Mutating a minibinder against a CheW-like domain

One arginine on a strand of the target held salt bridges to two different helices of the starting binder, beside a stretch of surface rich in valine. The target was a CheW-like domain-containing protein from unclassified Gemmatimonadota, and the binder was an 80-residue helical miniprotein. Every structure and every effect on binding described here was computed rather than measured.

Target sequence: MNTNEQVLRLVTFGVGNASYAADIACVERVLRHEGVHAIPGMPSWMEGVIAYQGRVVPVVDLRRRFGLAERSGGAGGRLLVFTWGDDAIAAAVDRVVDVRTIAPGELAPPPRLASGPSAAFLRGMVRQGEAMVVVLDPMRLLSDEEQASLHDCIDAPAVEAADGRAPDA

Starting binder: SRKEELRMAALSPKERRVYFEVWVEVILNVLREELGDKLSEEEYNEIEDGLMTEEMQEIITRYSSEELRAIAKDIAKKLQ

The predicted pose of the binder on its target:
């Protein structure tokens, strides 16, 4: 199994005007975003779920998770499916850009003053030209409390969903 | 090239699949840059689906990033 001890291979992707990355070892698939199944009661940053390999996999909308503007008509967005323990979690991203190989010393630790919307999810940062790319830790995309709340929403009986209030697909 | 093949050999089978899927996206990004709205989204999706073959996966492992981008530009020329 490849490890971080030798090199890091990062899948780079765009969310809004910013560049992000994740360790390729954490990524299961790159899928076309063809829509999700909305489930009542989900947090605003959760787009919905998809069926994936016989499982129900939650889809995090990274624009909303990071508090960025809504998509401005970007057709052809992508889903990154991350390994998440014995489960999976997907992230909706605007574009997938490249795979980079970096040495471990190129991964700078997160700044102590990092207070932006992605700060809770940072593994570190890496330089790309004069810009910095935020490397995310997909295992941090949901807190333990958020995981528990999401589990309750997915398992909620359909009877409660039948209240019919303002459905929006 | 042999150097690209050795690089790919260091990846697990799962990581090689993801690498391939990312490179299909790189090819599509070049096509979108070159062709824009000359193709519909359905046509871009058909091209994407056509690239998802074992033959294309083998090609990607033999070429550098620069070679793959050049191939994508050649494809765009043929579609113009």
């Amino acid at each position: 199994m490849n490890t971080n001890e030798q090199v890091l291979r990062l899948v780079t992707f765009g969310v809004g005007n910013a560049s992000y990355a994740a360790d390729i070892a954490c990524v299961e698939r790159v899928l076309r975003h063809e829509g999700v199944h909305a489930i009542p009661g989900m947090p605003s940053w959760m787009e919905g779920v998809i069926a994936y390999q016989g499982r129900v996999v939650p889809v995090v909308d990274l624009r909303r998770r990071f508090g960025l503007a809504e998509r401005s008509g970007g057709a052809g967005g992508r889903l990154l499916v991350f390994t998440w323990g014995d489960d999976a979690i997907a992230a909706a991203v605007d574009r997938v850009v490249d795979v980079r190989t970096i040495a471990p010393g190129e991964l700078a630790p997160p700044p102590r003053l990092a207070s932006g919307p992605s700060a809770a999810f940072l593994r570190g940062m890496v330089r790309q030209g004069e810009a910095m790319v935020v490397v995310l830790d997909p295992m941090r995309l949901l807190s333990d409390e958020e995981q528990a709340s999401l589990h309750d929403c997915i398992d909620a009986p359909a009877v409660e969903a039948a209240d019919g209030r303002a459905p929006d697909a | 090239s042999r150097k690209e093949e050795l690089r790919m050999a260091a990846l697990s089978p799962k990581e090689r699949r993801v690498y391939f899927e990312v490179w299909v996206e790189v090819i599509l990004n070049v096509l979108r840059e070159e062709l824009g709205d000359k193709l519909s989204e359905e046509e871009y999706n058909e091209i994407e689906d056509g690239l998802m073959t074992e033959e294309m996966q083998e090609i990607i492992t033999r070429y550098s990033s620069e070679e793959l981008r050049a191939i994508a530009k050649d494809i765009a020329k043929k579609l113009q």

That arginine was the target's R78, paired with the binder's E25 and E48. Helix 2 of the binder made most of the interface, helix 3 faced the target's R32, and helix 5 reached its D98. Each mutant was built on the best design so far, the incumbent, and compared with it. Mutations always refer to the binder.

E15T+V18Y+V22S was predicted to weaken affinity greatly. In the incumbent, E15 rested on the target's I24 and A25, V18 on its I24, V27 and E28, and V22 on its V11, V96, D98 and V99. The mutant could not be placed reliably, so no new contacts could be read and no single mutation blamed.

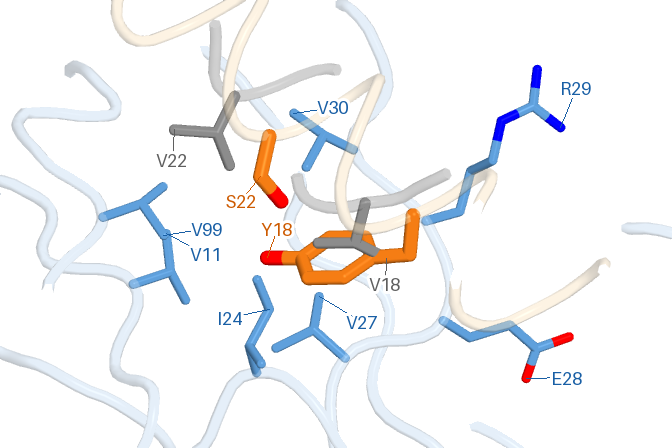
V18Y and V22S near the target's I24, V27 and V99, with old side chains in gray, new ones in orange and target residues in blue. Only one of the repeated predictions is pictured each time, with dashes for its possible hydrogen bonds; the text follows the consensus of the predictions, so the two can differ.

For V18H, the computed verdict was strongly destabilizing for binding. Histidine still met the target's I24 and V27 but lost E28, and the binder's K14 and E15 lost packing too, although new contacts formed further along the helix. A polar ring probably seated this end of helix 2 less well than compact, nonpolar valine.

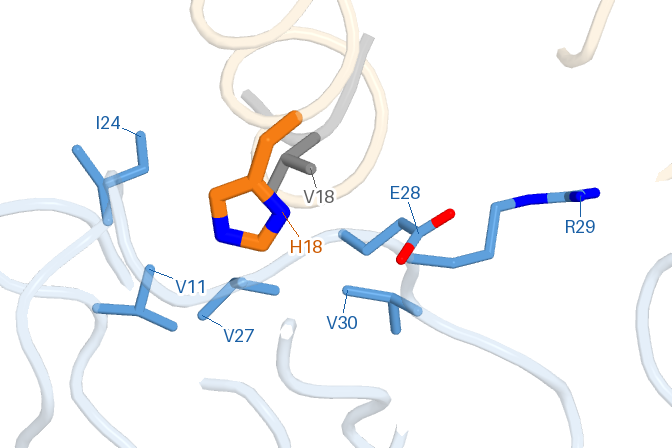
V18H beside the target's I24, V27 and E28.

In the V22M mutant, the binder's predicted hold on the target was weaker. Methionine touched the same target residues as valine, V11, V96, D98 and V99, so the contacts alone did not explain the loss. A short, branched side chain may have fitted there better than a long, flexible one.

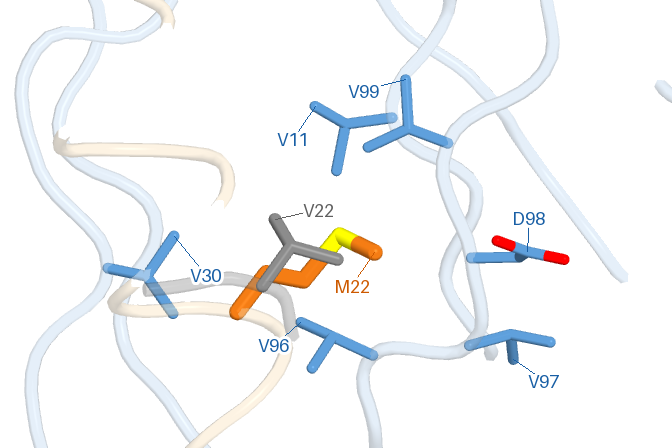
V22M among the target's V11, V96, D98 and V99.

E25V+E41R+E48R left the binder's modeled potency about the same. V25 packed against the target's R78 and A169 without a salt bridge, R48 put a positive charge beside the target's R32, and position 41 had no lasting contact before or after. The bridges from the binder's E48 and D49 also vanished, while its Y44 and S65 gained hydrogen bonds to the target's R78 and D98. Those ion pairs seemed replaceable, and the starting design remained the incumbent.

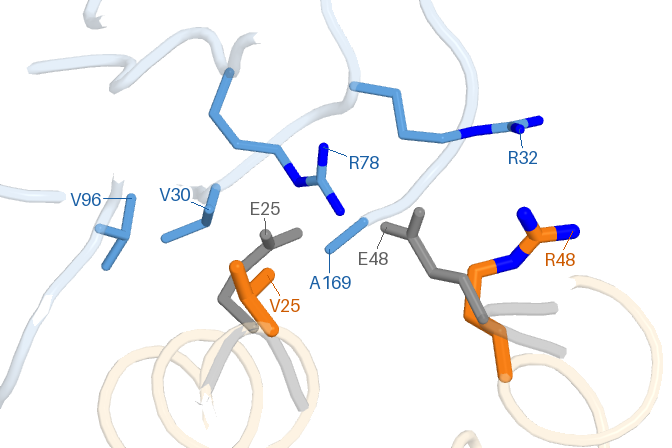
E25V and E48R near the target's R32, R78 and V96.

When K14R+E25R+E41G was modeled, it appeared to leave binding essentially unaffected. R14 kept lysine's contacts with the target's E28 and T83 and added a hydrogen bond to the backbone of A25. R25 brought a like charge near the target's R78 but bonded to its V30 backbone, perhaps in compensation. G41 made no steady contact.

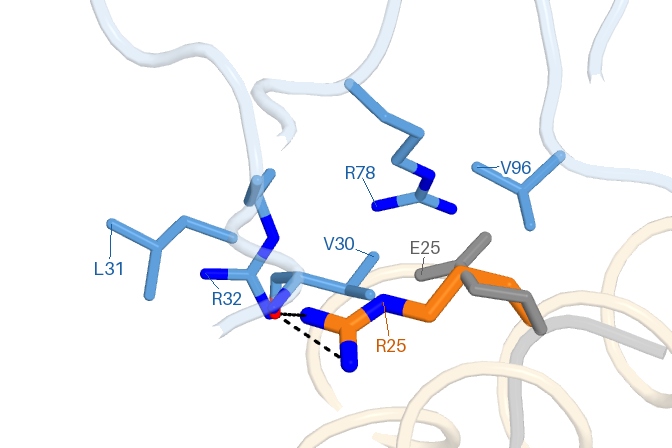
E25R beside the target's V30 and R78.

Versus the incumbent, R17L+V18H+Y19R was predicted to be a far weaker binder. L17 removed a positive charge near the target's R29, and H18 hydrogen-bonded to the backbone of its V27 and E28. R19, however, only grazed the target's V99, where tyrosine had packed. V18H had been costly alone and may account for much of this loss.

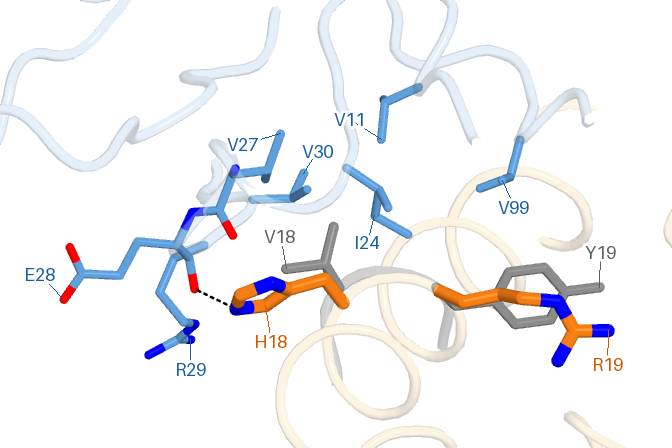
V18H and Y19R near the target's I24, V27, E28 and V99.

V18K+E48R+D49S was expected to weaken affinity sharply. The binder shifted on the target, K18 retained only the contact with the target's V27, and positions 48 and 49 lost their salt bridges. Since E48R had been tolerated in another combination, the charged lysine on a largely nonpolar patch was the likelier cause, though it was not tested alone.

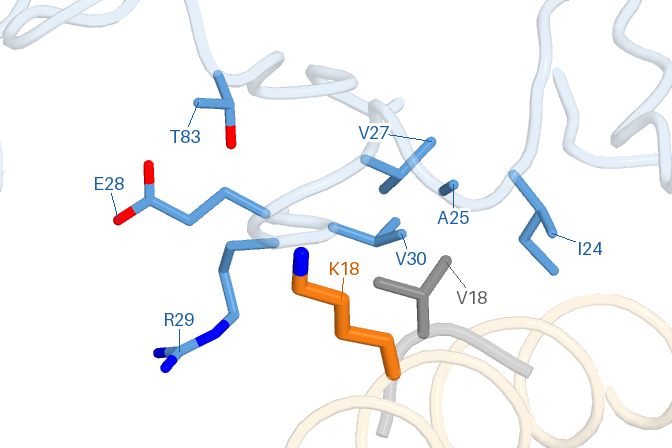
V18K near the target's I24, V27 and E28.

The prediction for L11I+E25D+D49T was that it destabilized binding. I11 packed on the target's R9 as leucine had. The shorter D25 kept the salt bridge to the target's R78 but no longer reached V96, and T49 gave up the bridge to its R32. Either loss could have contributed.

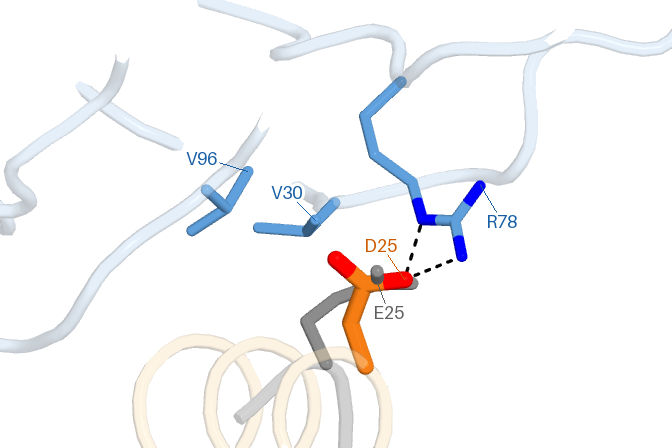
E25D with the target's V30, R78 and V96.

With V22W, the binder's computed hold on the target was far weaker. Tryptophan kept valine's partners, spread onto the target's T12, F13, V30 and L80, and hydrogen-bonded to the backbone of T12 and D98. Extra contacts need not mean a better fit: the large ring probably crowded a space suited to valine.

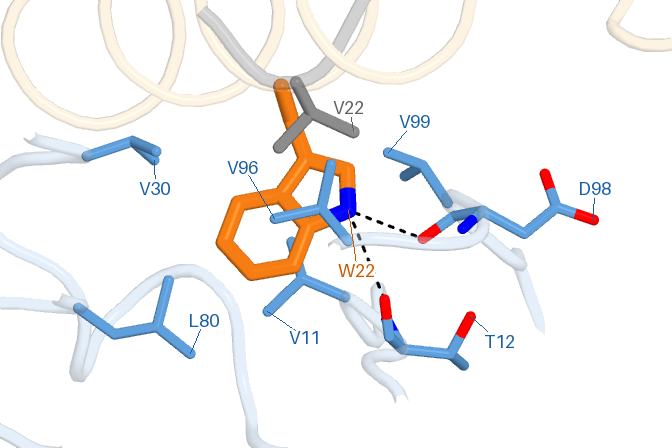
V22W among the target's V11, T12, V30, L80 and V99.

L11M rendered the binder neither more nor less potent in the prediction. Methionine lay against the target's R9 just as leucine had, suggesting that this loop position could accept more than one nonpolar shape.

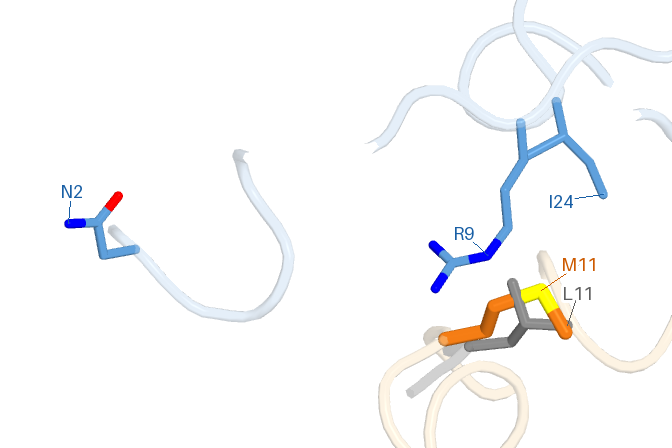
L11M beside the target's R9.

Modeling V18W suggested that it impaired binding. Tryptophan packed on the target's I24 and V27 and bonded to the V27 backbone, but lost E28, and the binder's K14 let go of the target's E28 and T83. As with histidine, this end of the helix seemed to sit less well. The penalty was smaller than histidine's, so size alone was not the explanation.

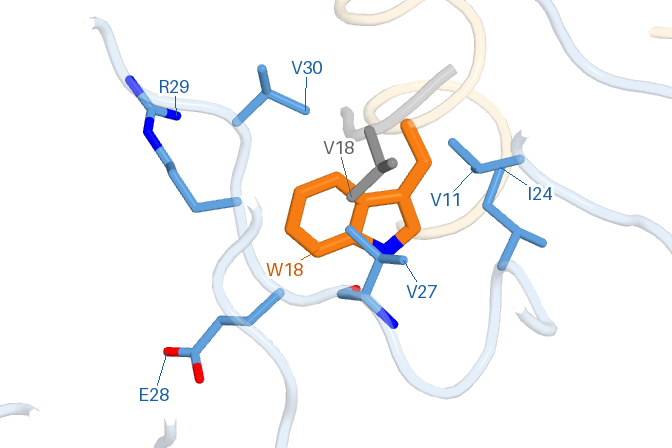
V18W beside the target's I24, V27 and E28.

Against the incumbent, N29I was predicted to bind about equally well. Asparagine had hydrogen-bonded to the backbone of the target's V96, whereas isoleucine only brushed that residue. The bond apparently contributed little.

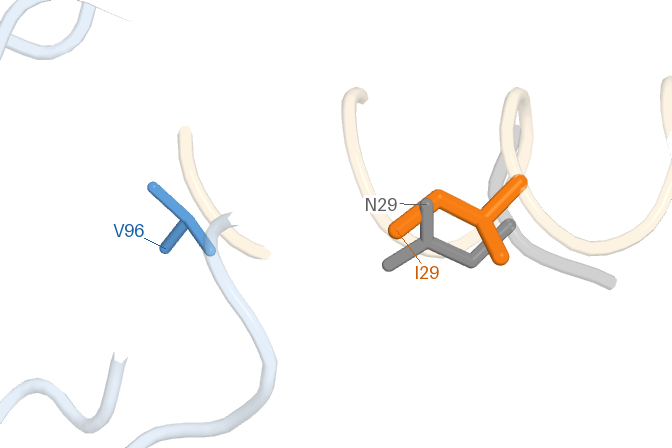
N29I next to the target's V96.

V22Y was computed to lower affinity greatly. Tyrosine retained valine's contacts, extended to the target's T12, V30 and L80, and bonded to the T12 backbone. Methionine, tryptophan and tyrosine had now each fared worse than valine here, consistent with a site of limited room.

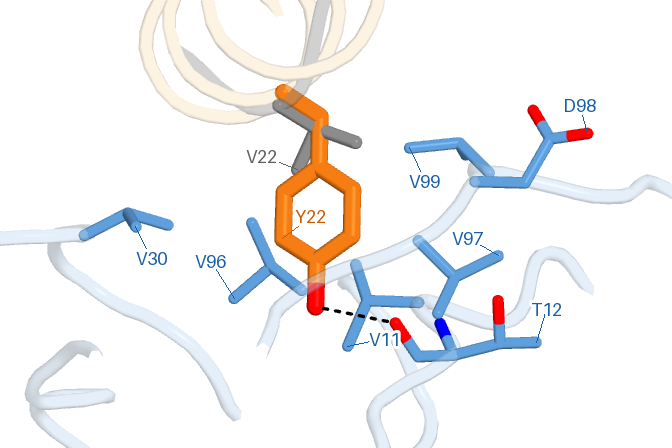
V22Y among the target's V11, T12, V30 and V99.

For E25Y, the modeled verdict was neutral for binding. Tyrosine gave up the salt bridge to the target's R78 and the packing on V96, but lay against V30, L31 and R78 and bonded to the backbone of V30 and R32. This single mutation indicated that position 25 did not require a negative charge.

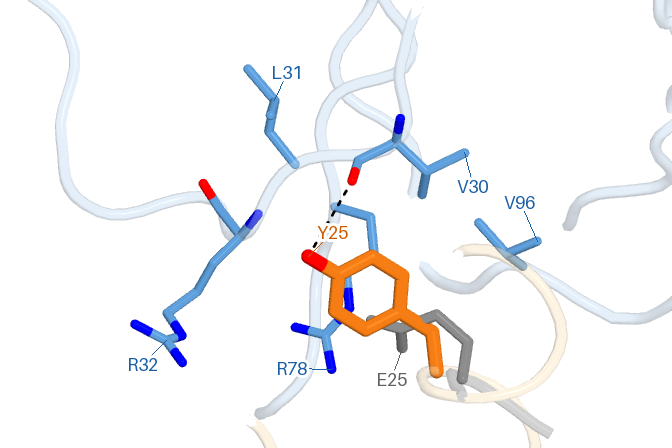
E25Y along the target's V30, L31, R32 and R78.

In the E21M+V22N+L28W mutant, the predicted hold on the target was far weaker. The binder's E21 had formed a salt bridge with the target's R29 and a hydrogen bond to its V30 backbone, neither of which a methionine side chain could reproduce. V22N put a polar amide among the target's valines, and L28W enlarged a residue that had hardly met the target's R78. No dependable binding pose emerged, and the three effects could not be separated.

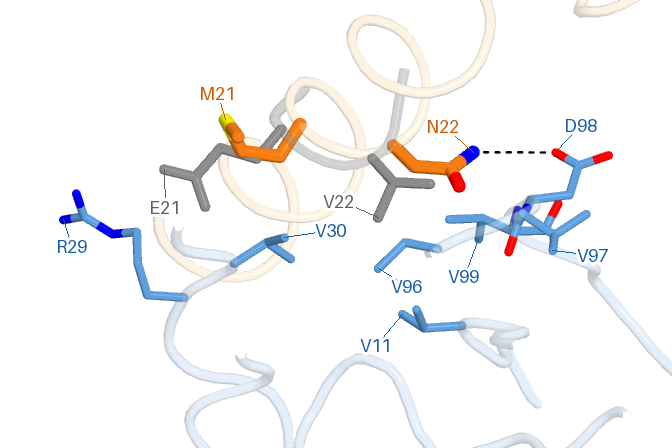
V22N and E21M near the target's V11, R29, V30 and V96.

E25Q rendered the binder more potent in the prediction. Glutamine replaced the salt bridge to the target's R78 with a hydrogen bond, kept the packing on R78 and V96, and added V30. The binder's R17 also came to rest on the target's R29. A neutral amide of glutamate's length plausibly satisfied the arginine while being easier to bury beside valines. This mutant became the incumbent.

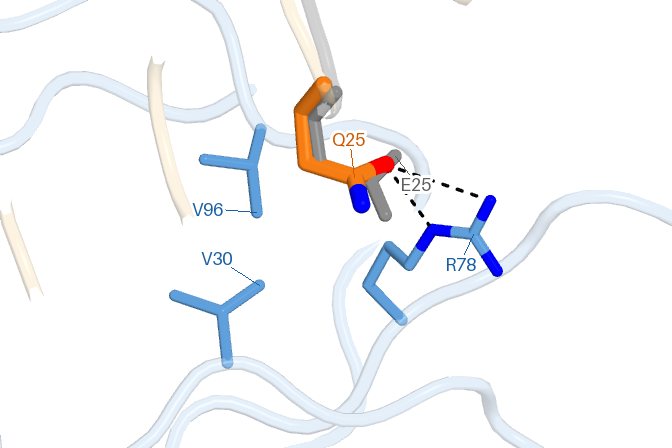
E25Q between the target's V30, R78 and V96.

L6E+A10G+T61L, modeled on top of E25Q, appeared to enhance binding. The new side chains did little directly: E6 came to graze the target's R9, G10 brushed its N4 where alanine had brushed R9, and position 61 still made no steady contact. The backbone of the binder's R7 and A9, however, gained hydrogen bonds to the target's R9, while the binder's K14 lost a bond to the target's A25 and its R17 left the target's R29. Glycine may have let the loop settle differently, but no mutation was isolated. All three were carried forward.

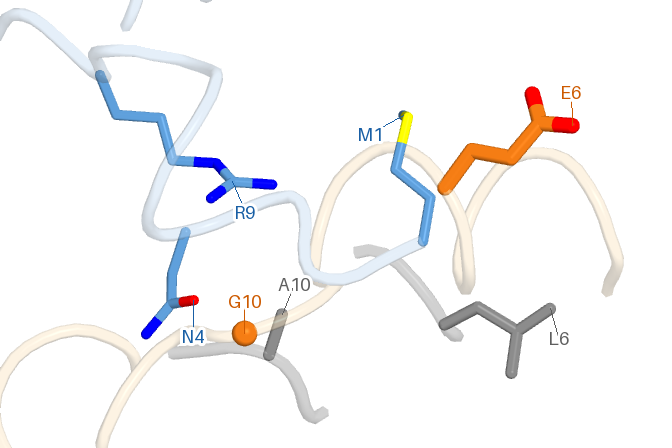
A10G and L6E near the target's M1, N4 and R9.

Versus this new incumbent, N45W was probably an equally good binder, by prediction. Tryptophan packed on the target's R32 as asparagine had, and the backbone of the binder's E6 gained a hydrogen bond to the target's R9. Aromatic rings can stack on arginine, but no clear benefit appeared, and the mutation was not kept.

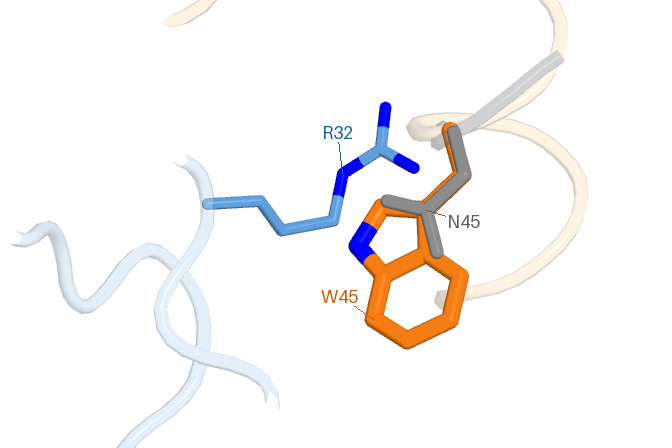
N45W against the target's R32.

The best design overall was therefore L6E+A10G+E25Q+T61L. It was predicted to bind far better than the start, with a confidently modeled interface.

Final binder: SRKEEERMAGLSPKERRVYFEVWVQVILNVLREELGDKLSEEEYNEIEDGLMTEEMQEIILRYSSEELRAIAKDIAKKLQ

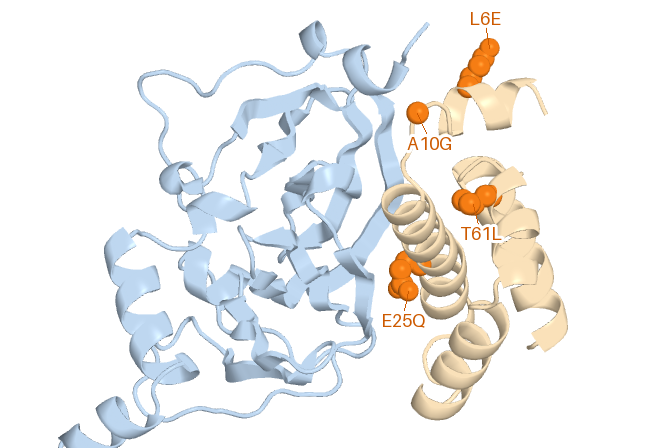
The final complex, with the target in pale blue, the binder in pale orange and the side chains that differ from the start as orange spheres.

For this target, the predictions favored a helix anchored by two small, branched, nonpolar side chains: the binder's V18 against the target's I24, V27 and E28, and its V22 against V11, V96, D98 and V99. Every mutant that altered either lost predicted affinity, even when contacts multiplied, so bulky or polar replacements looked best avoided. In the final model, the binder's Y19 and W23 flanked this core on the target's V99, and its E21 paired with the target's R29 and V30 backbone, though none was tested alone.

At binder position 25, the predictions favored neutral glutamine, able to hydrogen-bond to the target's R78 while packing on V96. They also favored the combination of E6, G10 and L61, which came with backbone bonds to the target's R9. The binder's E48 and D49 still bridged to the target's R32, and its R69 to D98, but the helix 3 pairs appeared negotiable, and positions 11, 29 and 45 each tolerated a substitution. The modeled gains came from keeping the two valines and refining the polar contacts around them.